Interviewer: How does a nanobody grip a surface where greasy methionine, isoleucine and phenylalanine side chains lie right beside acidic ones? That is the problem at this patch of helices and loops on a CheC domain protein from Paenibacillaceae.

The target sequence is: MKAEYINPFLESAIIVIEQVAQVKPAPGKPGLKQFTLVENYIFIQIGIHGQVSGNIIFGISEQVAVKIVSAMMGGFTIAAIDEIGRSAISELGNMISGNASTLLYNQGVHVDITPPIVVNSPDVSLEMAKTLTIPLIMEGLGELDIQFLIAS

The starting nanobody, numbered sequentially along its chain, is: EVQLVESGGRLVRTGGSLRLSCAASGYIAGKYINGWFRQAPGKEREVVAAISYSGGSAWYADSVKGRFTISRDNAKNTVYLQMNSLKPEDTAVYYCARFTMLAYLLSGGGPGFYWGQGTQVTVSS

Predicted starting complex, target first:
């Protein structure tokens, strides 16, 4: 998997999270992991099609999601992810996807990016695949995983 | 084209109650969040409460939790703020707003963020 497909999403996640949550994430060590469904997780799934095809999945525990959303919304402290909280997570996905699309376009990578979706259970076929996984550590909030399932 | 008009601000005594209304007019596409903000003299405007389009979720600033209630009446296209147990610290101009999540996250500006003109609430000792 080439860095030119990975770095736009990684860089976009770092930029956007710092912008909206006021914490600059630090990337951890990349690894190859079998994708598994984890209970009490929220996933942002972004499809990519064109010169390459696949999915980028951001996985967040519900506990970390509450902290991220509280930081994003400012002035509020929440205990659970409700309709407004899911809207914030969805907009986080939209902002990351949009920034990554711009970076990919500027590099001459011609792909279509599907609108992000926020789910508790990603596609089952993703469950069976090994993925390049990069953790993002957000001091004071916790961490999320970026999983890259990009073929060809 | 979206117009928001607040009403109900007045002078009340400490411990009193007051209900603010925000009537909206104009076409509004999509699922907007409705909120109340306030600005005290010499302070920055701060969020007070927010309610989802469905009315199923409402959030409150810590300083007003348990005292204020946001509600909506979609048939009247109106949002309310019930303020109980008022304190002198609640004295401010109160603004209603209607906004997208994106506009909110970008510091309350730009397309998709609509403000009312404000209504003064004064809480006397």
């Amino acid at each position: 998997m080439k860095a030119e497909y990975i770095n736009p999403f990684l860089e976009s996640a770092i930029i956007v999270i710092e912008q909206v949550a006021q914490v600059k994430p630090a990337p951890g060590k990349p690894g190859l992991k079998q994708f598994t469904l984890v209970e009490n997780y929220i996933f942002i799934q972004i499809g990519i099609h064109g010169q390459v095809s696949g999915n980028i999945i951001f996985g967040i525990s519900e506990q970390v999601a509450v902290k991220i959303v509280s930081a994003m919304m400012g002035g509020f402290t929440i205990a659970a992810i409700d309709e407004i909280g899911r809207s914030a997570i969805s907009e986080l996905g939209n902002m990351i996807s949009g920034n990554a699309s711009t970076l990919l376009y500027n590099q001459g990578v011609h792909v279509d990016i599907t609108p992000p979706i926020v789910v508790n259970s990603p596609d089952v076929s993703l469950e069976m695949a090994k993925t390049l996984t990069i953790p993002l550590i957000m001091e004071g909030l916790g961490e999320l995983d970026i999983q890259f399932l990009i073929a060809s | 084209e979206v117009q928001l008009v607040e009403s109900g601000g007045r002078l009340v005594r400490t411990g009193g109650s007051l209900r603010l209304s925000c009537a909206a007019s104009g076409y509004i596409a999509g699922k907007y969040i409705n909120g109340w903000f306030r600005q005290a003299p010499g302070k920055e405007r701060e969020v007070v409460a927010a309610i989802s389009y469905s009315g199923g979720s409402a959030w409150y600033a810590d300083s007003v939790k348990g005292r204020f209630t946001i509600s909506r009446d979609n048939a009247k296209n109106t949002v309310y703020l019930q303020m109980n147990s008022l304190k002198p610290e609640d004295t401010a101009v109160y603004y209603c707003a209607r906004f997208t999540m994106l506009a909110y996250l970008l510091s309350g500006g730009g397309p998709g963020f609509y403000w009312g003109q404000g209504t003064q609430v004064t809480v006397s000792s």

Designer: It has to cover the nonpolar surface while giving the acids polar partners. In the starting design, CDR2 sits against target D82, E83 and I84, with binder W59 reaching across a broad, mostly hydrophobic patch. CDR3 covers the area around target M73 and E91. All structures and binding outcomes here are computational estimates, and none has been measured.

Interviewer: What does S52N do in CDR2?

Designer: Predicted binding is greatly reduced. Binder S52 hydrogen-bonds to target E83 and fits against both E83 and I84. The mutant cannot be placed reliably on the target, so its contacts are unknown. Asparagine can also hydrogen-bond, which suggests that its extra size is the trouble.

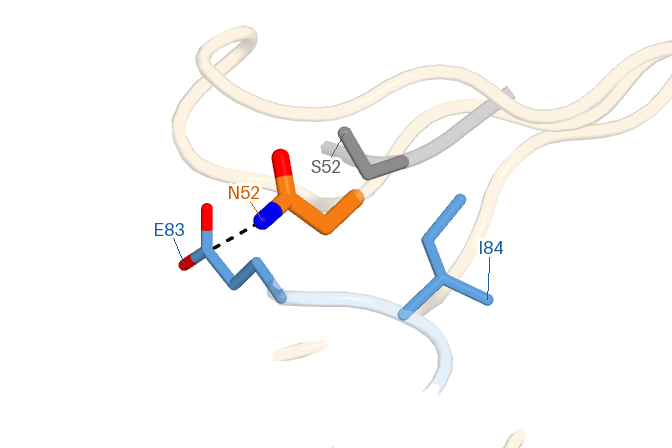
S52N is shown with the old side chain in gray, the new one in orange, and target E83 and I84 in blue. Here and below, any dashes link polar atoms that lie close in one sampled model; the discussion ignores those that don't recur across predictions.

Interviewer: And L106R, in CDR3?

Designer: It reduces predicted binding relative to the start. The leucine only grazes target Q19 and M95, and the arginine finds no lasting partner. Elsewhere, binder S57 gains packing against target E83, but binder Y104 loses its hydrogen bond to the target's G74 backbone, so the cost may come from unsettling the loop.

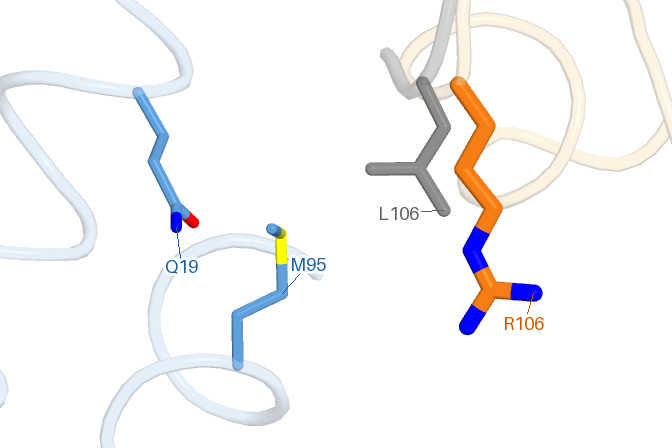
L106R is shown with target Q19 and M95.

Interviewer: How does S57H fare in CDR2?

Designer: There is a large reduction in predicted binding. Binder S57 nestles against target D82 and I84 and hydrogen-bonds to the backbone of E83. With histidine, no trustworthy bound arrangement emerges. A ring probably cannot approach the backbone as a small hydroxyl does.

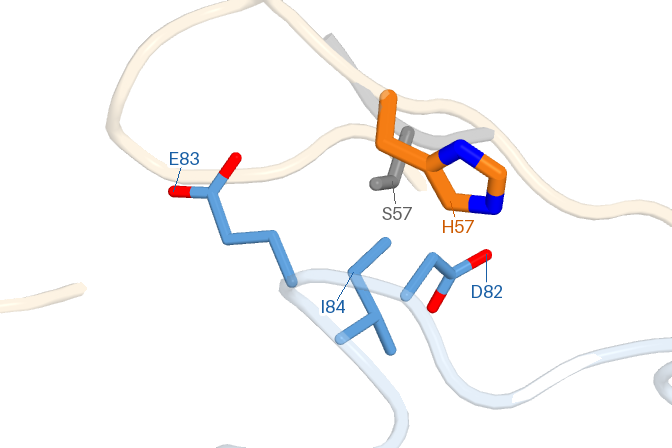
S57H appears beside target D82, E83 and I84.

Interviewer: What about M101T in CDR3?

Designer: Predicted binding is sharply reduced. The methionine lies across target M73, S87, A88 and E91, whereas the mutant's placement is uncertain. Threonine is short, branched and more polar, and presumably cannot fill the space that a long, flexible side chain occupies.

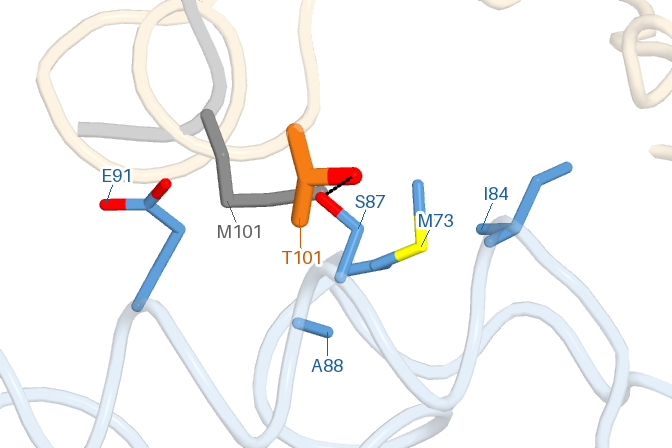
M101T is shown among target M73, I84, S87, A88 and E91.

Interviewer: Back in CDR2, what happens with S52E?

Designer: This mutation also greatly reduces predicted binding, leaving no dependable model of the complex. It replaces the serine that bonds to target E83 with a longer side chain carrying the same charge as that acid. Repulsion may contribute, but neutral asparagine fails too, so crowding is the likelier shared cause.

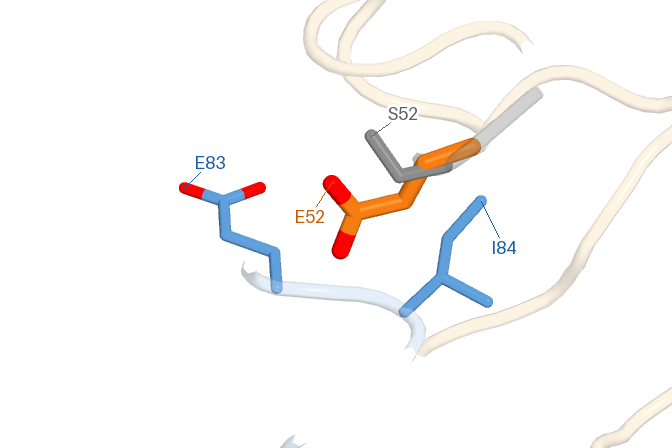
S52E appears with target E83 and I84.

Interviewer: What does Y104F do in CDR3?

Designer: Predicted binding is reduced. The tyrosine rests on target M73 and hydrogen-bonds to the backbone of M73 and G74. Phenylalanine keeps the packing but loses those bonds, which points to the hydroxyl as a useful anchor.

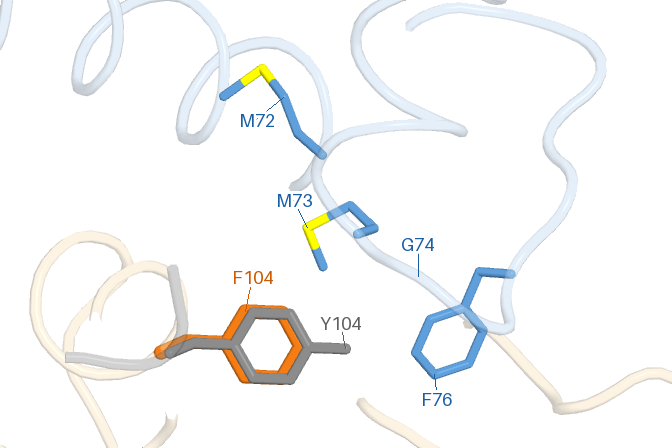
Y104F is shown with target M72, M73, G74 and F76.

Interviewer: And S57Y in CDR2?

Designer: It strongly reduces predicted binding, so the start remains the best design so far. Where serine fits against target D82 and I84 and bonds to the E83 backbone, tyrosine yields no credible docking. As with histidine, I infer there is too little room for a ring, even one bearing a hydroxyl.

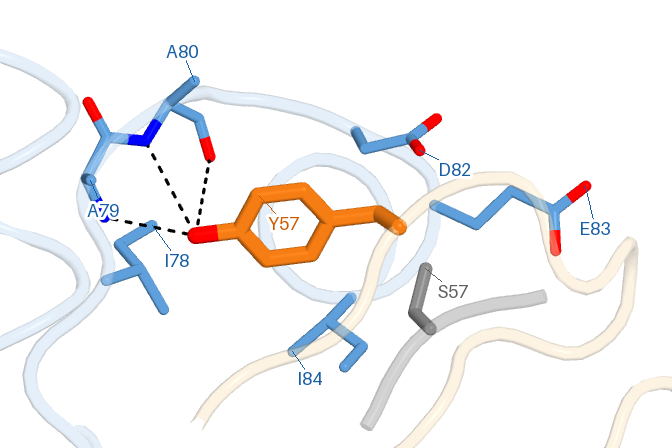
S57Y is shown near target I78, A79, A80, D82, E83 and I84.

Interviewer: What comes of L102R in CDR3?

Designer: Predicted binding is improved, and this mutant becomes the best design so far. The leucine lies against target E91 and M95. Arginine gives up the M95 contact but stays against E91 and forms a salt bridge with it. Pairing with that charge seems worth more than the lost nonpolar contact.

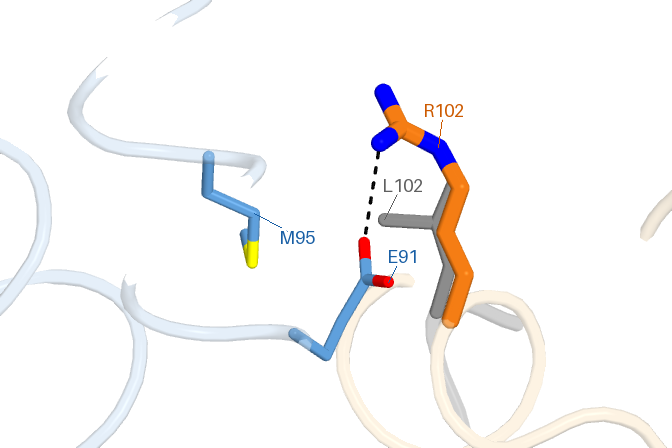
L102R appears beside target E91 and M95.

Interviewer: With L102R carried forward, what does G56T do in CDR2?

Designer: It leaves predicted binding essentially unchanged and is not kept. The glycine only brushes target E83, while threonine hydrogen-bonds to it. That acid already has partners in binder S52 and S54, so another may add little.

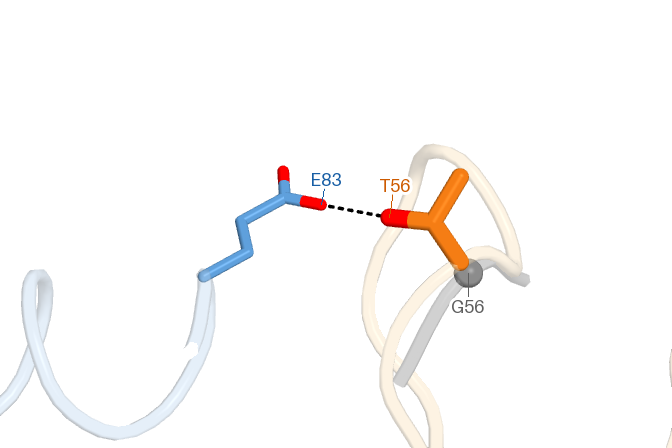
G56T is shown with target E83.

Interviewer: How does R102H compare?

Designer: Predicted binding is about the same, so arginine stays. Histidine still sits against target E91, with a hydrogen bond replacing the salt bridge. Apparently a polar partner can serve this glutamate without a full ion pair.

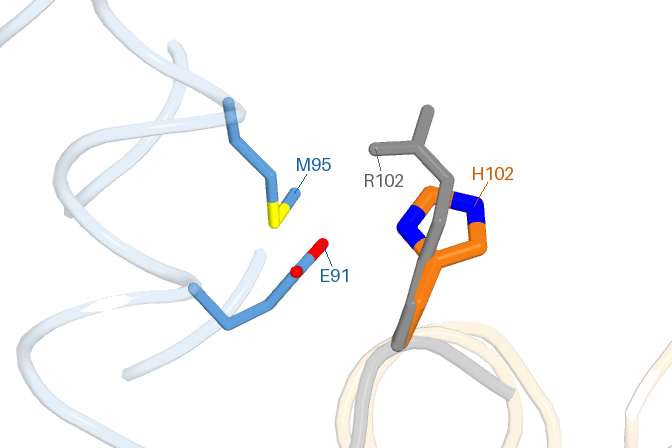
R102H appears with target E91 and M95.

Interviewer: What about S107K, further along CDR3?

Designer: That improves predicted binding, making L102R/S107K the best design so far. The serine has no consistent contact with the target, and the lysine merely skims target Q22, so the contacts do not explain the gain. Added positive charge near an acidic site might help, but that is conjecture.

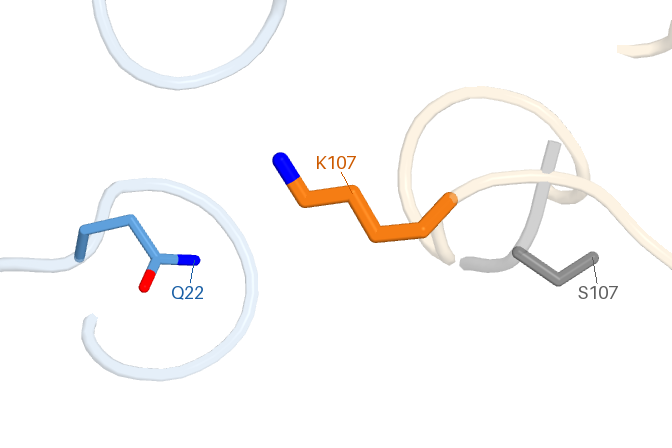
S107K is shown with target Q22.

Interviewer: What does Y104F do on top of L102R/S107K?

Designer: Predicted binding is reduced here too, and tyrosine is retained. The ring still meets target M73, but the hydrogen bonds to the backbone of M73 and G74 disappear.

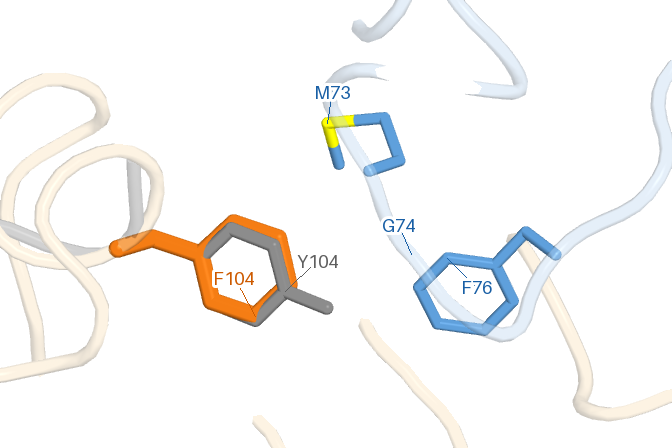
Y104F appears beside target M73, G74 and F76.

Interviewer: And R102I?

Designer: The mutation reduces predicted binding and is set aside. Isoleucine touches target E91 but cannot form the salt bridge, and binder L106 also loses its packing against target M95. Leucine and isoleucine both trail arginine while histidine matches it, which suggests that this position benefits from a polar bond to E91.

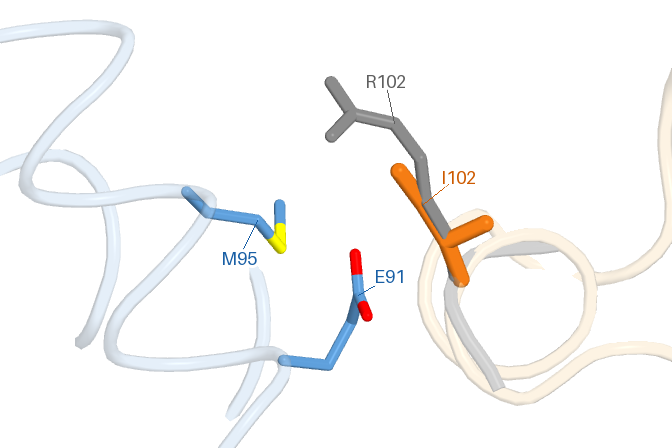
R102I is shown with target E91 and M95.

Interviewer: Over in CDR1, what happens with I33L?

Designer: Predicted binding is improved, and I33L/L102R/S107K is now the best design so far. The isoleucine makes no stable contact, whereas leucine settles against target I84. The two are equal in size, but leucine branches farther from the backbone, which probably lets it reach a hydrophobic side chain that CDR2 already partly covers.

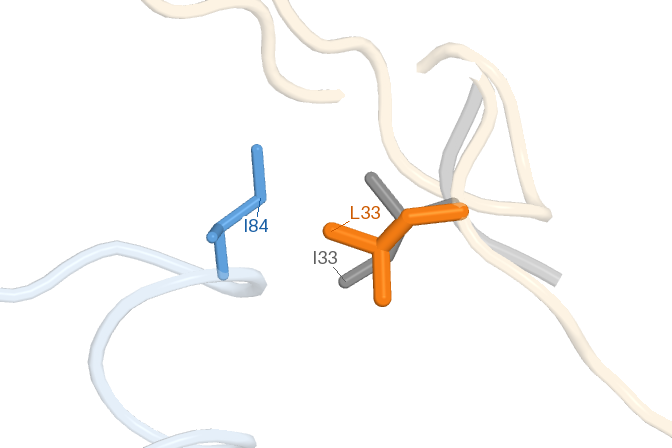
I33L appears beside target I84.

Interviewer: What does G108N do in CDR3?

Designer: No real change in predicted binding follows, and glycine stays. Neither residue engages the target in a sustained way, consistent with a position outside the interface.

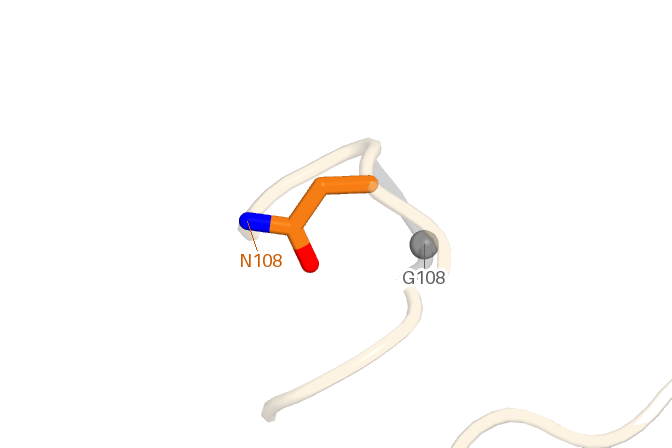
G108N is shown with no target residue close enough to be drawn.

Interviewer: And Y104F, added to I33L/L102R/S107K?

Designer: Once more predicted binding is reduced, so it is not kept. Packing against target M73 survives and the backbone bonds to M73 and G74 do not. The same loss in three backgrounds is good reason to think the hydroxyl matters.

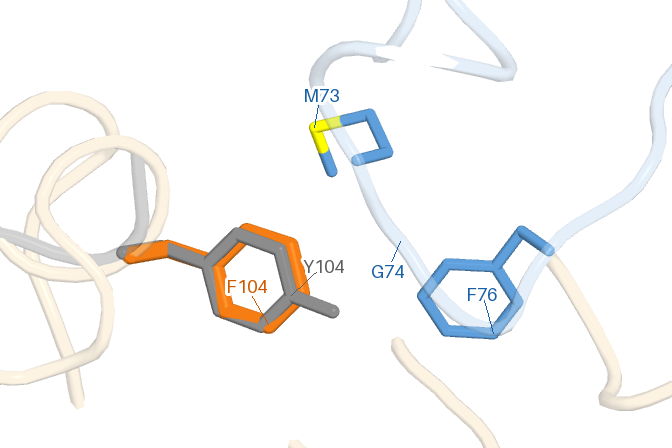
Y104F is shown with target M73, G74 and F76.

Interviewer: Which design comes out best overall?

Designer: I33L/L102R/S107K, whose predicted binding is greatly improved over the start and whose interface is modelled with confidence.

Its sequence is: EVQLVESGGRLVRTGGSLRLSCAASGYIAGKYLNGWFRQAPGKEREVVAAISYSGGSAWYADSVKGRFTISRDNAKNTVYLQMNSLKPEDTAVYYCARFTMRAYLLKGGGPGFYWGQGTQVTVSS

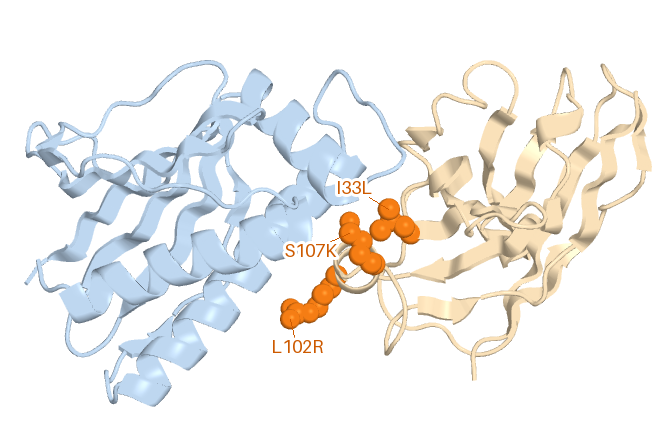
The whole complex is shown with the target in pale blue, the binder in pale orange, and the I33L/L102R/S107K side chains as orange spheres.

Interviewer: So what does this target want from a binder?

Designer: The predictions favor small hydrogen-bonding side chains against target D82, E83 and I84, namely serines at binder positions 52 and 57, with a leucine at 33 reaching target I84. In CDR3 they favor a long, flexible methionine at 101, arginine or histidine at 102 to pair with target E91, and tyrosine at 104 to bond to the target backbone. They also prefer leucine to arginine at 106 and lysine to serine at 107, for less clear reasons. Binder W59 spans the hydrophobic patch, and S54, L105 and framework residues V47, D62 and K65 add contacts, though no mutant tests them.

The changes most strongly disfavored are larger side chains at binder 52 or 57 and threonine at 101. The predictions also argue against removing the hydroxyl at 104 or offering target E91 only a hydrocarbon at 102. Although the site is acidic, they reward positive charge only at particular positions.